Minibinder design against 6,7-dimethyl-8-ribityllumazine synthase

The starting design is a 63-residue minibinder that lays four strands and a loop against helices and loops of its target, 6,7-dimethyl-8-ribityllumazine synthase from unclassified Candidatus Omnitrophota.

Target sequence: MRITPSISGRRRRNLVTSSTSDRTPSGHLTGRRPVTLDARRKRFGIVVSRFNEFITKRLLASALETLLAHGASPRAVETVWVPGALEVPQVAKWLARRKKFDALIILSCILRGDTIHFDCVSNEIIRGISQAALETGMPIASGIILADRLEQAIDRTGLKMGNKGAQAALAAIEMASLNKLLGRAR

Starting design: MDEYNYEWIVIEEVEKGNKIYVRVISKAKTKDGKRVKLRNDYVLELDEFDRITDMKLLKKEEL

Binder Val10, Glu13, Val22 and Leu44 gather around target Phe54, while Tyr42, Leu44, Ile52 and Met55 cover the target helix bearing Leu150, Glu151 and Ile154. Binder Trp8 meets target Asp148 and Arg149. Salt bridges join binder Glu15 to target Lys57 and Arg58, Asp50 to target Arg58, and Arg51 to target Glu65. All structures and binding outcomes here are a computer model's predictions, not measurements.

1. Asn5Pro leaves computed binding about the same. Neither residue at this position in the binder's first strand makes a lasting contact with the target, and the starting design remains the running best.

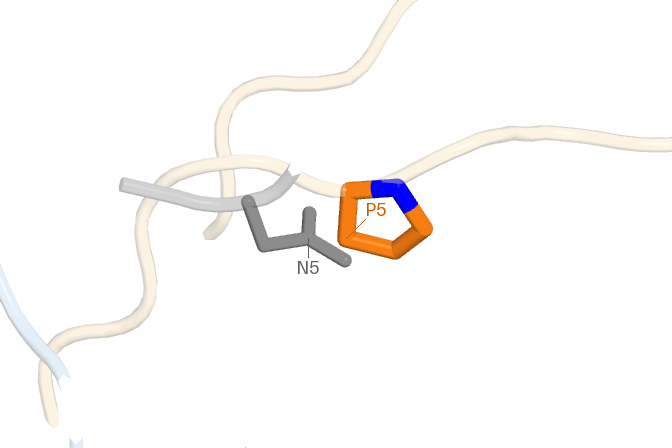
Asn5Pro, with no target residue near enough to draw; close-ups show the old side chain in gray, the new one in orange and target residues in blue. In every panel, a dashed line is a polar contact in that particular model; the description keeps to bonds found in a majority of the models.

2. Asn5Asp scores about level with the running best and is not kept. Aspartate engages the target no more steadily than asparagine does, so the added negative charge has no evident partner.

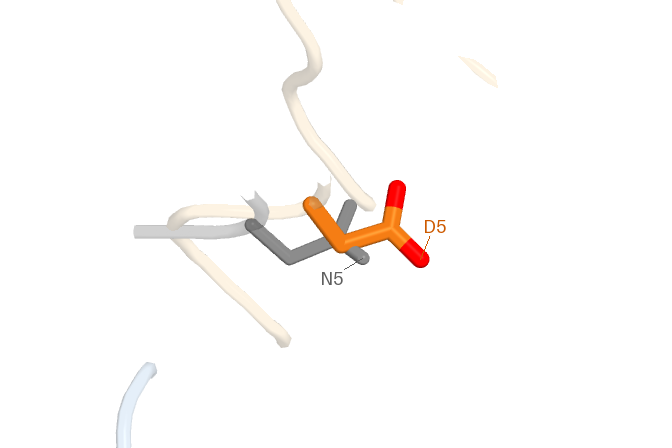
Asn5Asp, with no target residue close enough to show.

3. With Glu15Leu, the modelled interaction gets weaker. The first-strand glutamate pairs with target Lys57 and Arg58, and leucine cannot form such salt bridges. Their loss is the likely cause, although the mutant's placement is too uncertain to read new contacts from.

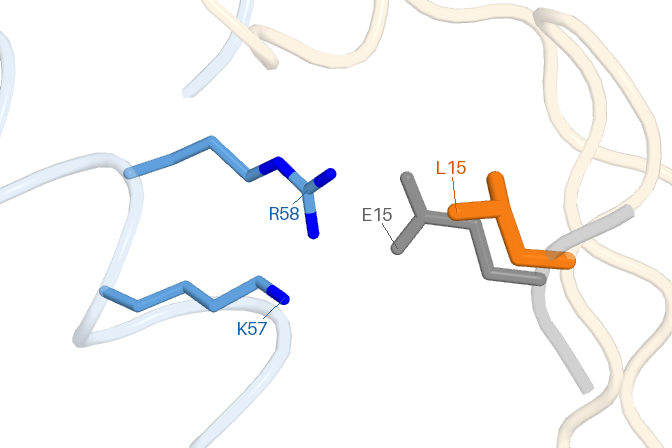
Glu15Leu laid onto the earlier design's pose, with target Lys57 and Arg58.

4. Ile9Asp and Leu44Phe together are expected to reduce affinity. In the running best, first-strand Ile9 only grazes target Gly113, while third-strand Leu44 sits against target Phe54 and Ile154. The mutant has no reliable position on the target. The larger ring may crowd a snug hydrophobic site, or aspartate may unsettle its strand, but this design cannot separate the two.

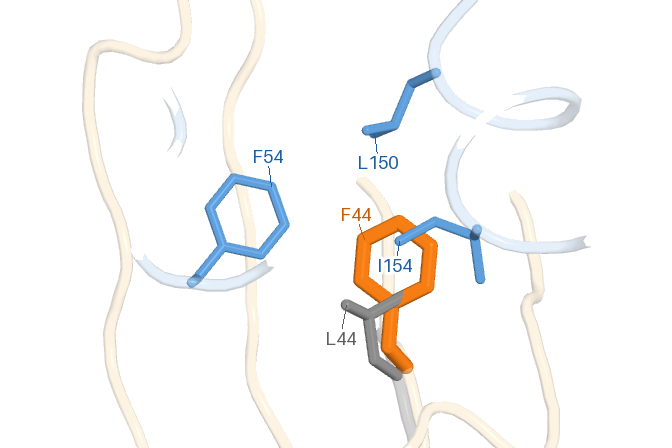
Leu44Phe superimposed on the earlier pose, with target Phe54, Leu150 and Ile154.

5. Ile20Ala scores below the running best. The second-strand isoleucine merely brushes target Arg58, yet with alanine the binder cannot be placed with confidence. So light a contact hardly explains the result; the larger side chain may help support neighbouring interface residues.

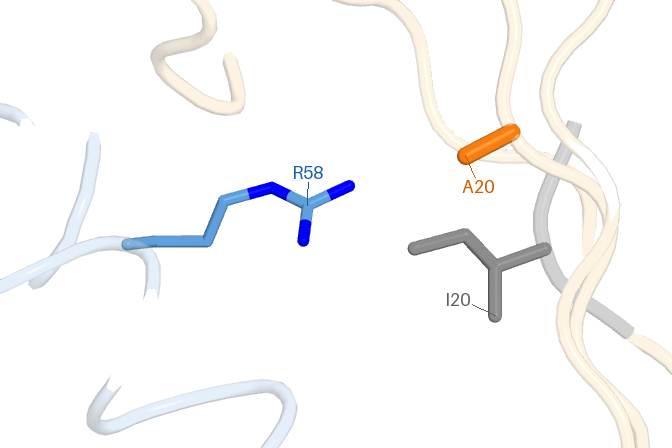
Ile20Ala beside target Arg58.

6. With Glu7Ile, computed binding goes up, and this design becomes the running best. Old and new residues alike only skim target Gly113, so the contacts do not account for the gain. One possibility is that isoleucine, a β-branched residue that favors extended backbones, steadies the first strand.

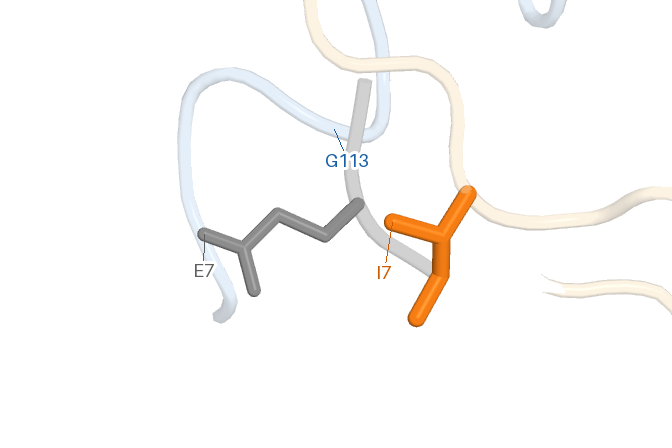
Glu7Ile next to target Gly113.

7. Ile9Ser makes little difference to predicted binding and is not carried forward. Isoleucine now rests against target Gly113, whereas serine makes only glancing contact with Gly113 and Asp114. New contacts nearby may compensate: binder Ile7 settles onto target Gly113, and binder Trp8 meets target Leu111 and hydrogen-bonds to the backbone of target Asp148.

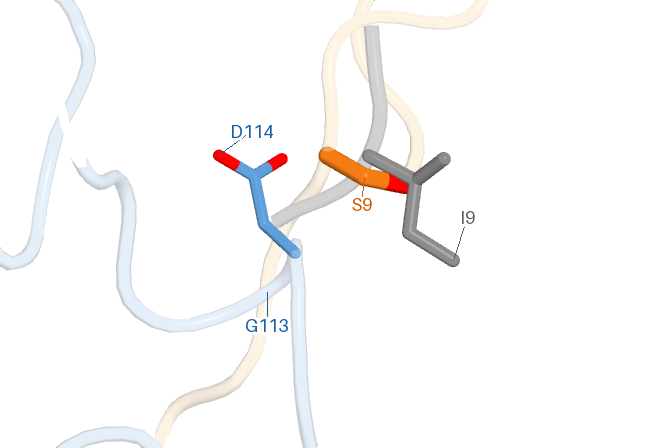
Ile9Ser with target Gly113 and Asp114, the old binder laid onto the new pose.

8. Trp8Gln with Met55Tyr is expected to enhance affinity, and both mutations enter the running best. Like the tryptophan, Gln8 lies against target Arg149 and shares a backbone hydrogen bond with target Gly113, but it trades packing against target Leu150 for a hydrogen bond to that residue's backbone. On the fourth strand, Met55 touches target Leu150, Glu151 and Ile154. Tyrosine gives up Leu150, keeps the others, reaches target Leu159 and hydrogen-bonds to target Asp155. A ring with a polar tip seems suited to this mixed surface, though either mutation could be responsible for the gain.

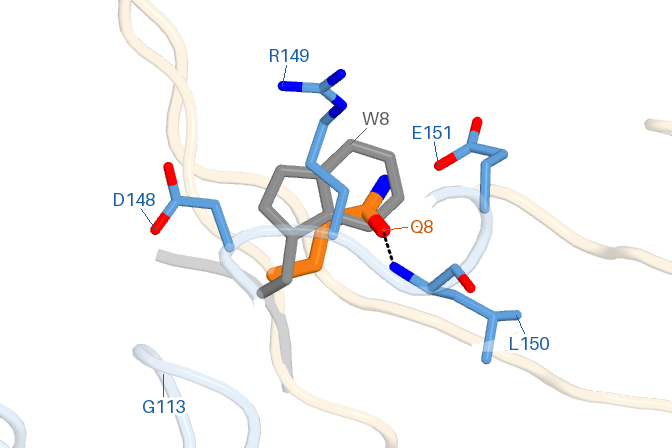
Trp8Gln among target Gly113, Asp148, Arg149, Leu150 and Glu151.

9. After Arg51Met, the modelled interaction is essentially unchanged, and the running best stands. This binder loop position exchanges a salt bridge with target Glu65 for packing against target Arg58. Either the bridge contributes little or the new contact makes up for it.

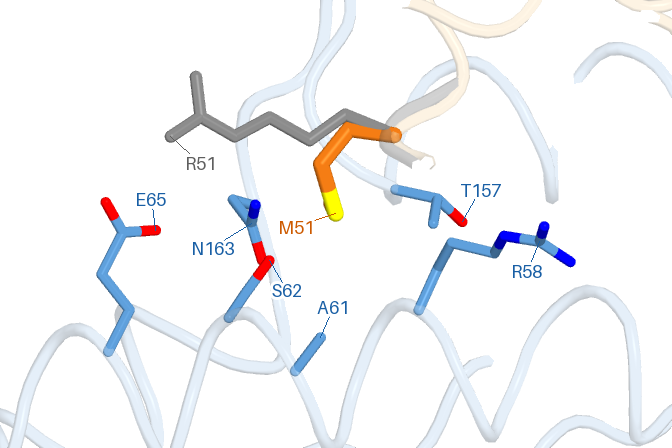
Arg51Met with nearby target residues, including Arg58, Ser62 and Glu65.

10. Asp50Ser plus Arg51Asn sends computed binding down. Binder Ser50 retains the backbone hydrogen bond to target Arg58, but a neutral hydrogen bond replaces the salt bridge. Binder Asn51 loses target Glu65 and just reaches Ser62. Since the Glu65 bridge is dispensable in design 9, suspicion falls on the lost Asp50 charge, although that mutation is not tested alone.

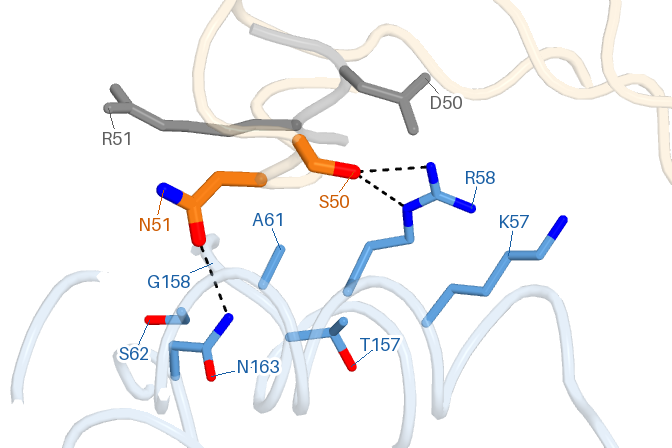
Asp50Ser and Arg51Asn with surrounding target residues, including Lys57, Arg58 and Ser62.

11. The design carrying Ile20His and Phe49Leu scores far below the running best. Binder Ile20 by now leans on target Phe54, which the more polar histidine scarcely reaches, and binder Val24 loses its contact with target Leu150. Loop position 49 has no stable target contact with either side chain. Poorer hydrophobic packing is a plausible cause, but Phe49Leu could also matter through the binder's own fold.

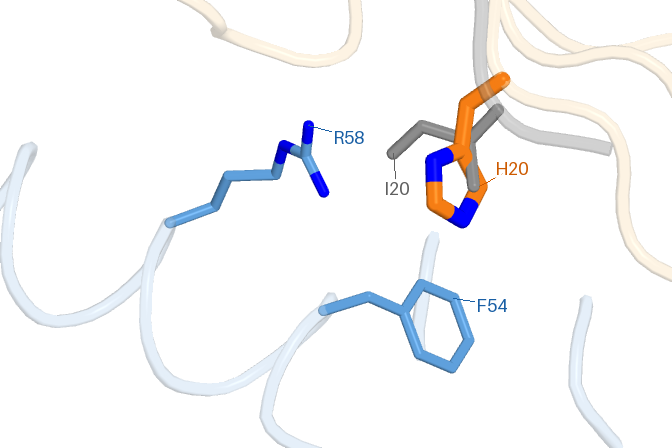
Ile20His alongside target Phe54 and Arg58.

12. Gln8Lys weakens the modelled interaction. Glutamine's hydrogen bonds to target Gly113 and Leu150 disappear, as does its packing against Arg149, leaving lysine a faint contact with Gly113. The binder shifts: its Ile9 meets target Leu111, and its Ile11 replaces Val10 against target Phe54. A positive charge may be unwelcome beside target Arg149, and lysine lacks the amide that lets glutamine both donate and accept hydrogen bonds.

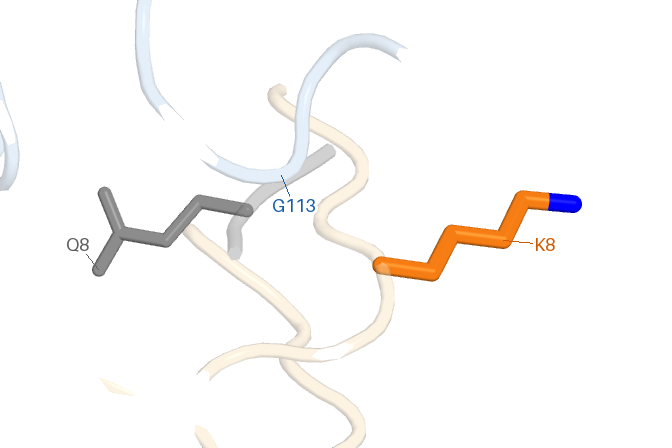
Gln8Lys with target Gly113, the old binder overlaid on the new pose.

13. Asn5Pro, made on the current running best, raises computed binding and is kept. Asparagine has no lasting target contact, while proline lightly touches target Arg149 and binder Tyr6 comes off that residue. This exchange does not clearly explain the gain. The same mutation is neutral in design 1, so any benefit from proline's rigid backbone appears to depend on the mutations adopted since.

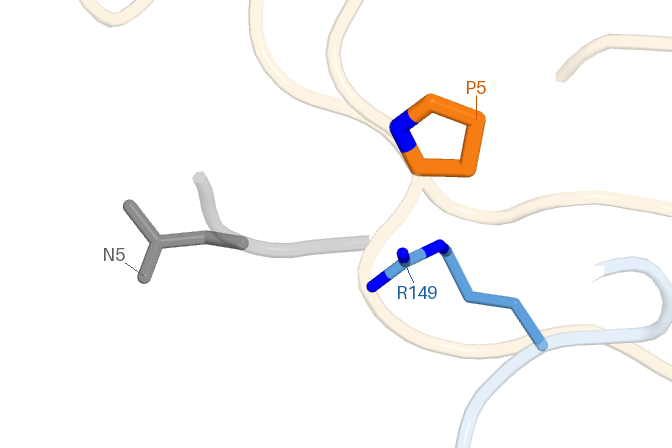
Asn5Pro near target Arg149, with the old binder placed on the new pose.

14. Val10Thr is expected to reduce affinity. The first-strand valine sits against target Phe54, whereas threonine holds no steady contact. Binder Gln8 also rearranges, leaving target Gly113, Arg149 and Leu150 for hydrogen bonds to the backbones of Arg112 and Asp148. Threonine nearly matches valine in shape but replaces a methyl with a hydroxyl, which suggests that this spot needs a nonpolar surface.

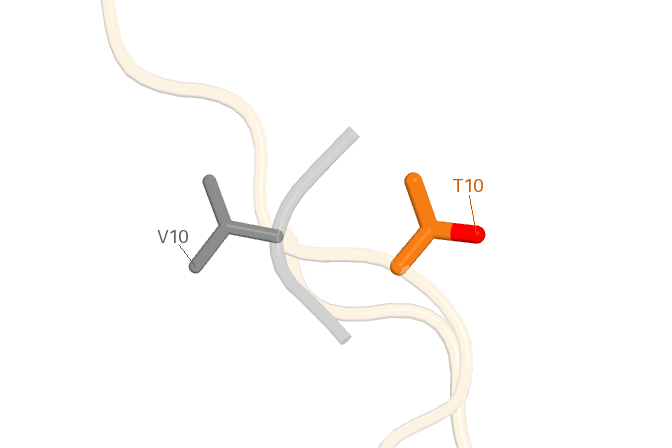
Val10Thr with the old binder laid onto the new pose and no target residue close enough to draw.

15. With Ile52Ser, the modelled interaction gets much weaker. From its binder loop, isoleucine nestles against target Arg58 and Ile154. The serine design has no dependable pose, probably because a small polar side chain cannot replace that hydrophobic bulk.

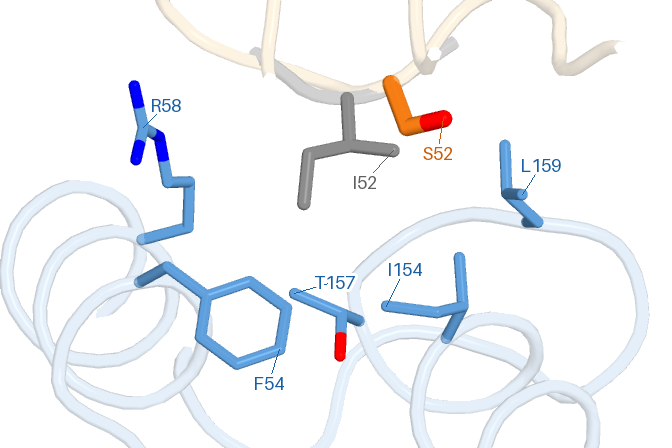
Ile52Ser laid onto the earlier pose, with target Phe54, Arg58, Ile154, Thr157 and Leu159.

16. Ile52Glu scores far below the running best. Glutamate could in principle pair with target Arg58, but the model finds no convincing placement for this design. Together with the serine result, this suggests that nonpolar packing against target Arg58 and Ile154 is what the position contributes.

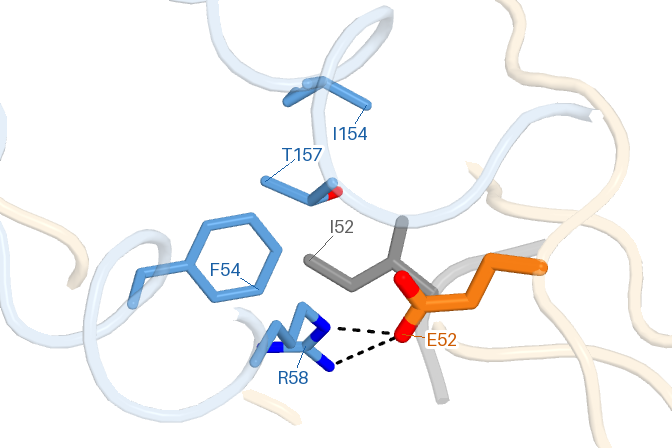
Ile52Glu with target Phe54, Arg58, Ile154 and Thr157.

17. Ile7Trp strengthens the modelled interaction and joins the running best. Isoleucine at this stage lies against target Arg112, and tryptophan covers both Arg112 and Gly113. Its broad, flat ring probably suits this target loop, where glycine leaves the backbone accessible.

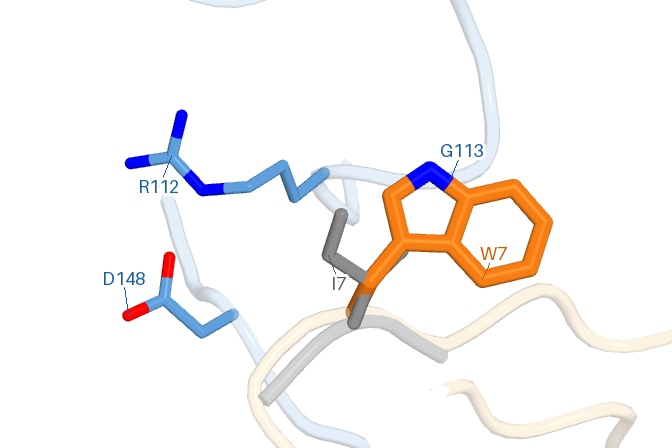
Ile7Trp beside target Arg112, Gly113 and Asp148.

18. When Ile9Asn is combined with Val10Tyr, computed binding goes down. Ile9 rests on target Gly113 and Asp114; asparagine keeps Gly113 and adds hydrogen bonds to the target backbone at Arg112 and Gly113. Tyr10, however, loses valine's contact with target Phe54. Binder Pro5 also leaves target Arg149, and both the Trp7 packing and the Gln8 backbone bond at target Gly113 disappear. The loss at Phe54 echoes design 14 and hints that tyrosine fits poorly, but neither mutation is isolated.

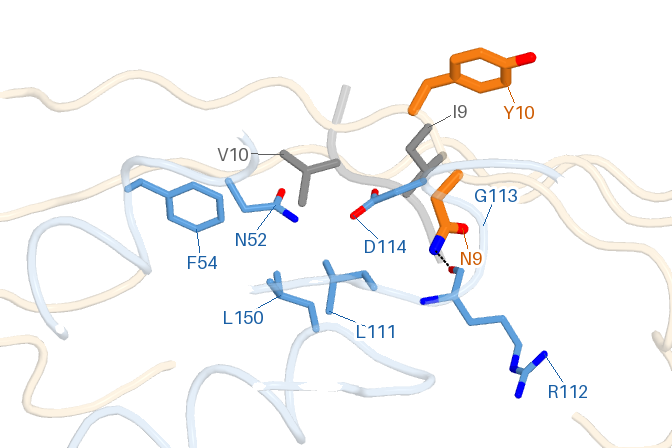
Ile9Asn and Val10Tyr with target residues including Phe54, Arg112, Gly113 and Asp114.

Design 17 is the best overall. It carries Asn5Pro, Glu7Trp (by way of isoleucine), Trp8Gln and Met55Tyr, scores far above the starting design, and has a confidently predicted interface.

Final design: MDEYPYWQIVIEEVEKGNKIYVRVISKAKTKDGKRVKLRNDYVLELDEFDRITDYKLLKKEEL

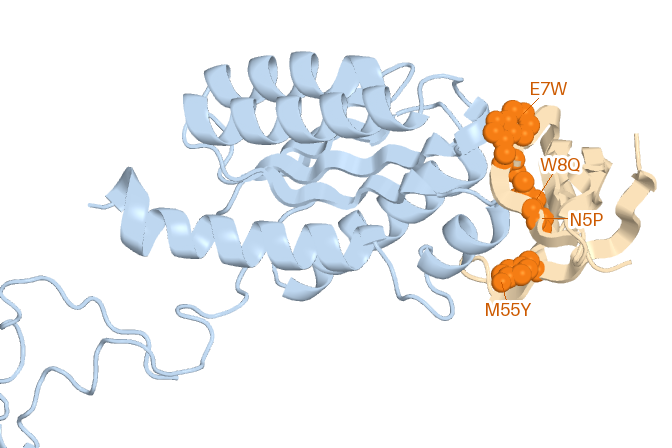
The final complex, with the target in pale blue, the binder in pale orange and side chains that differ from the start as orange spheres.

Against this target, the predictions favor a hydrophobic centre over target Phe54, Leu150 and Ile154, supplied by binder Val10, Ile20, Val22, Val24, Tyr42, Leu44 and Ile52. Aliphatic side chains of the original size fare best wherever this centre is mutated. Beside it, they favor acidic binder residues at 15 and probably 50, facing target Lys57 and Arg58.

Along the binder's first strand, the preferred residues are tryptophan at 7, over target Arg112 and Gly113, and proline at 5 once the earlier mutations are present. Glutamine at 8, bonding to the target backbone, and tyrosine at 55, reaching target Asp155 and Leu159, are favored as a pair. Serine at 9 and methionine at 51 are tolerated without benefit.

In the binder, the predictions argue strongly against a polar or charged residue at 52, and also against threonine at 10, leucine at 15, alanine at 20 and lysine at 8. Aromatic replacements at 10, 20 and 44 are suspect too, though each is seen only alongside another mutation.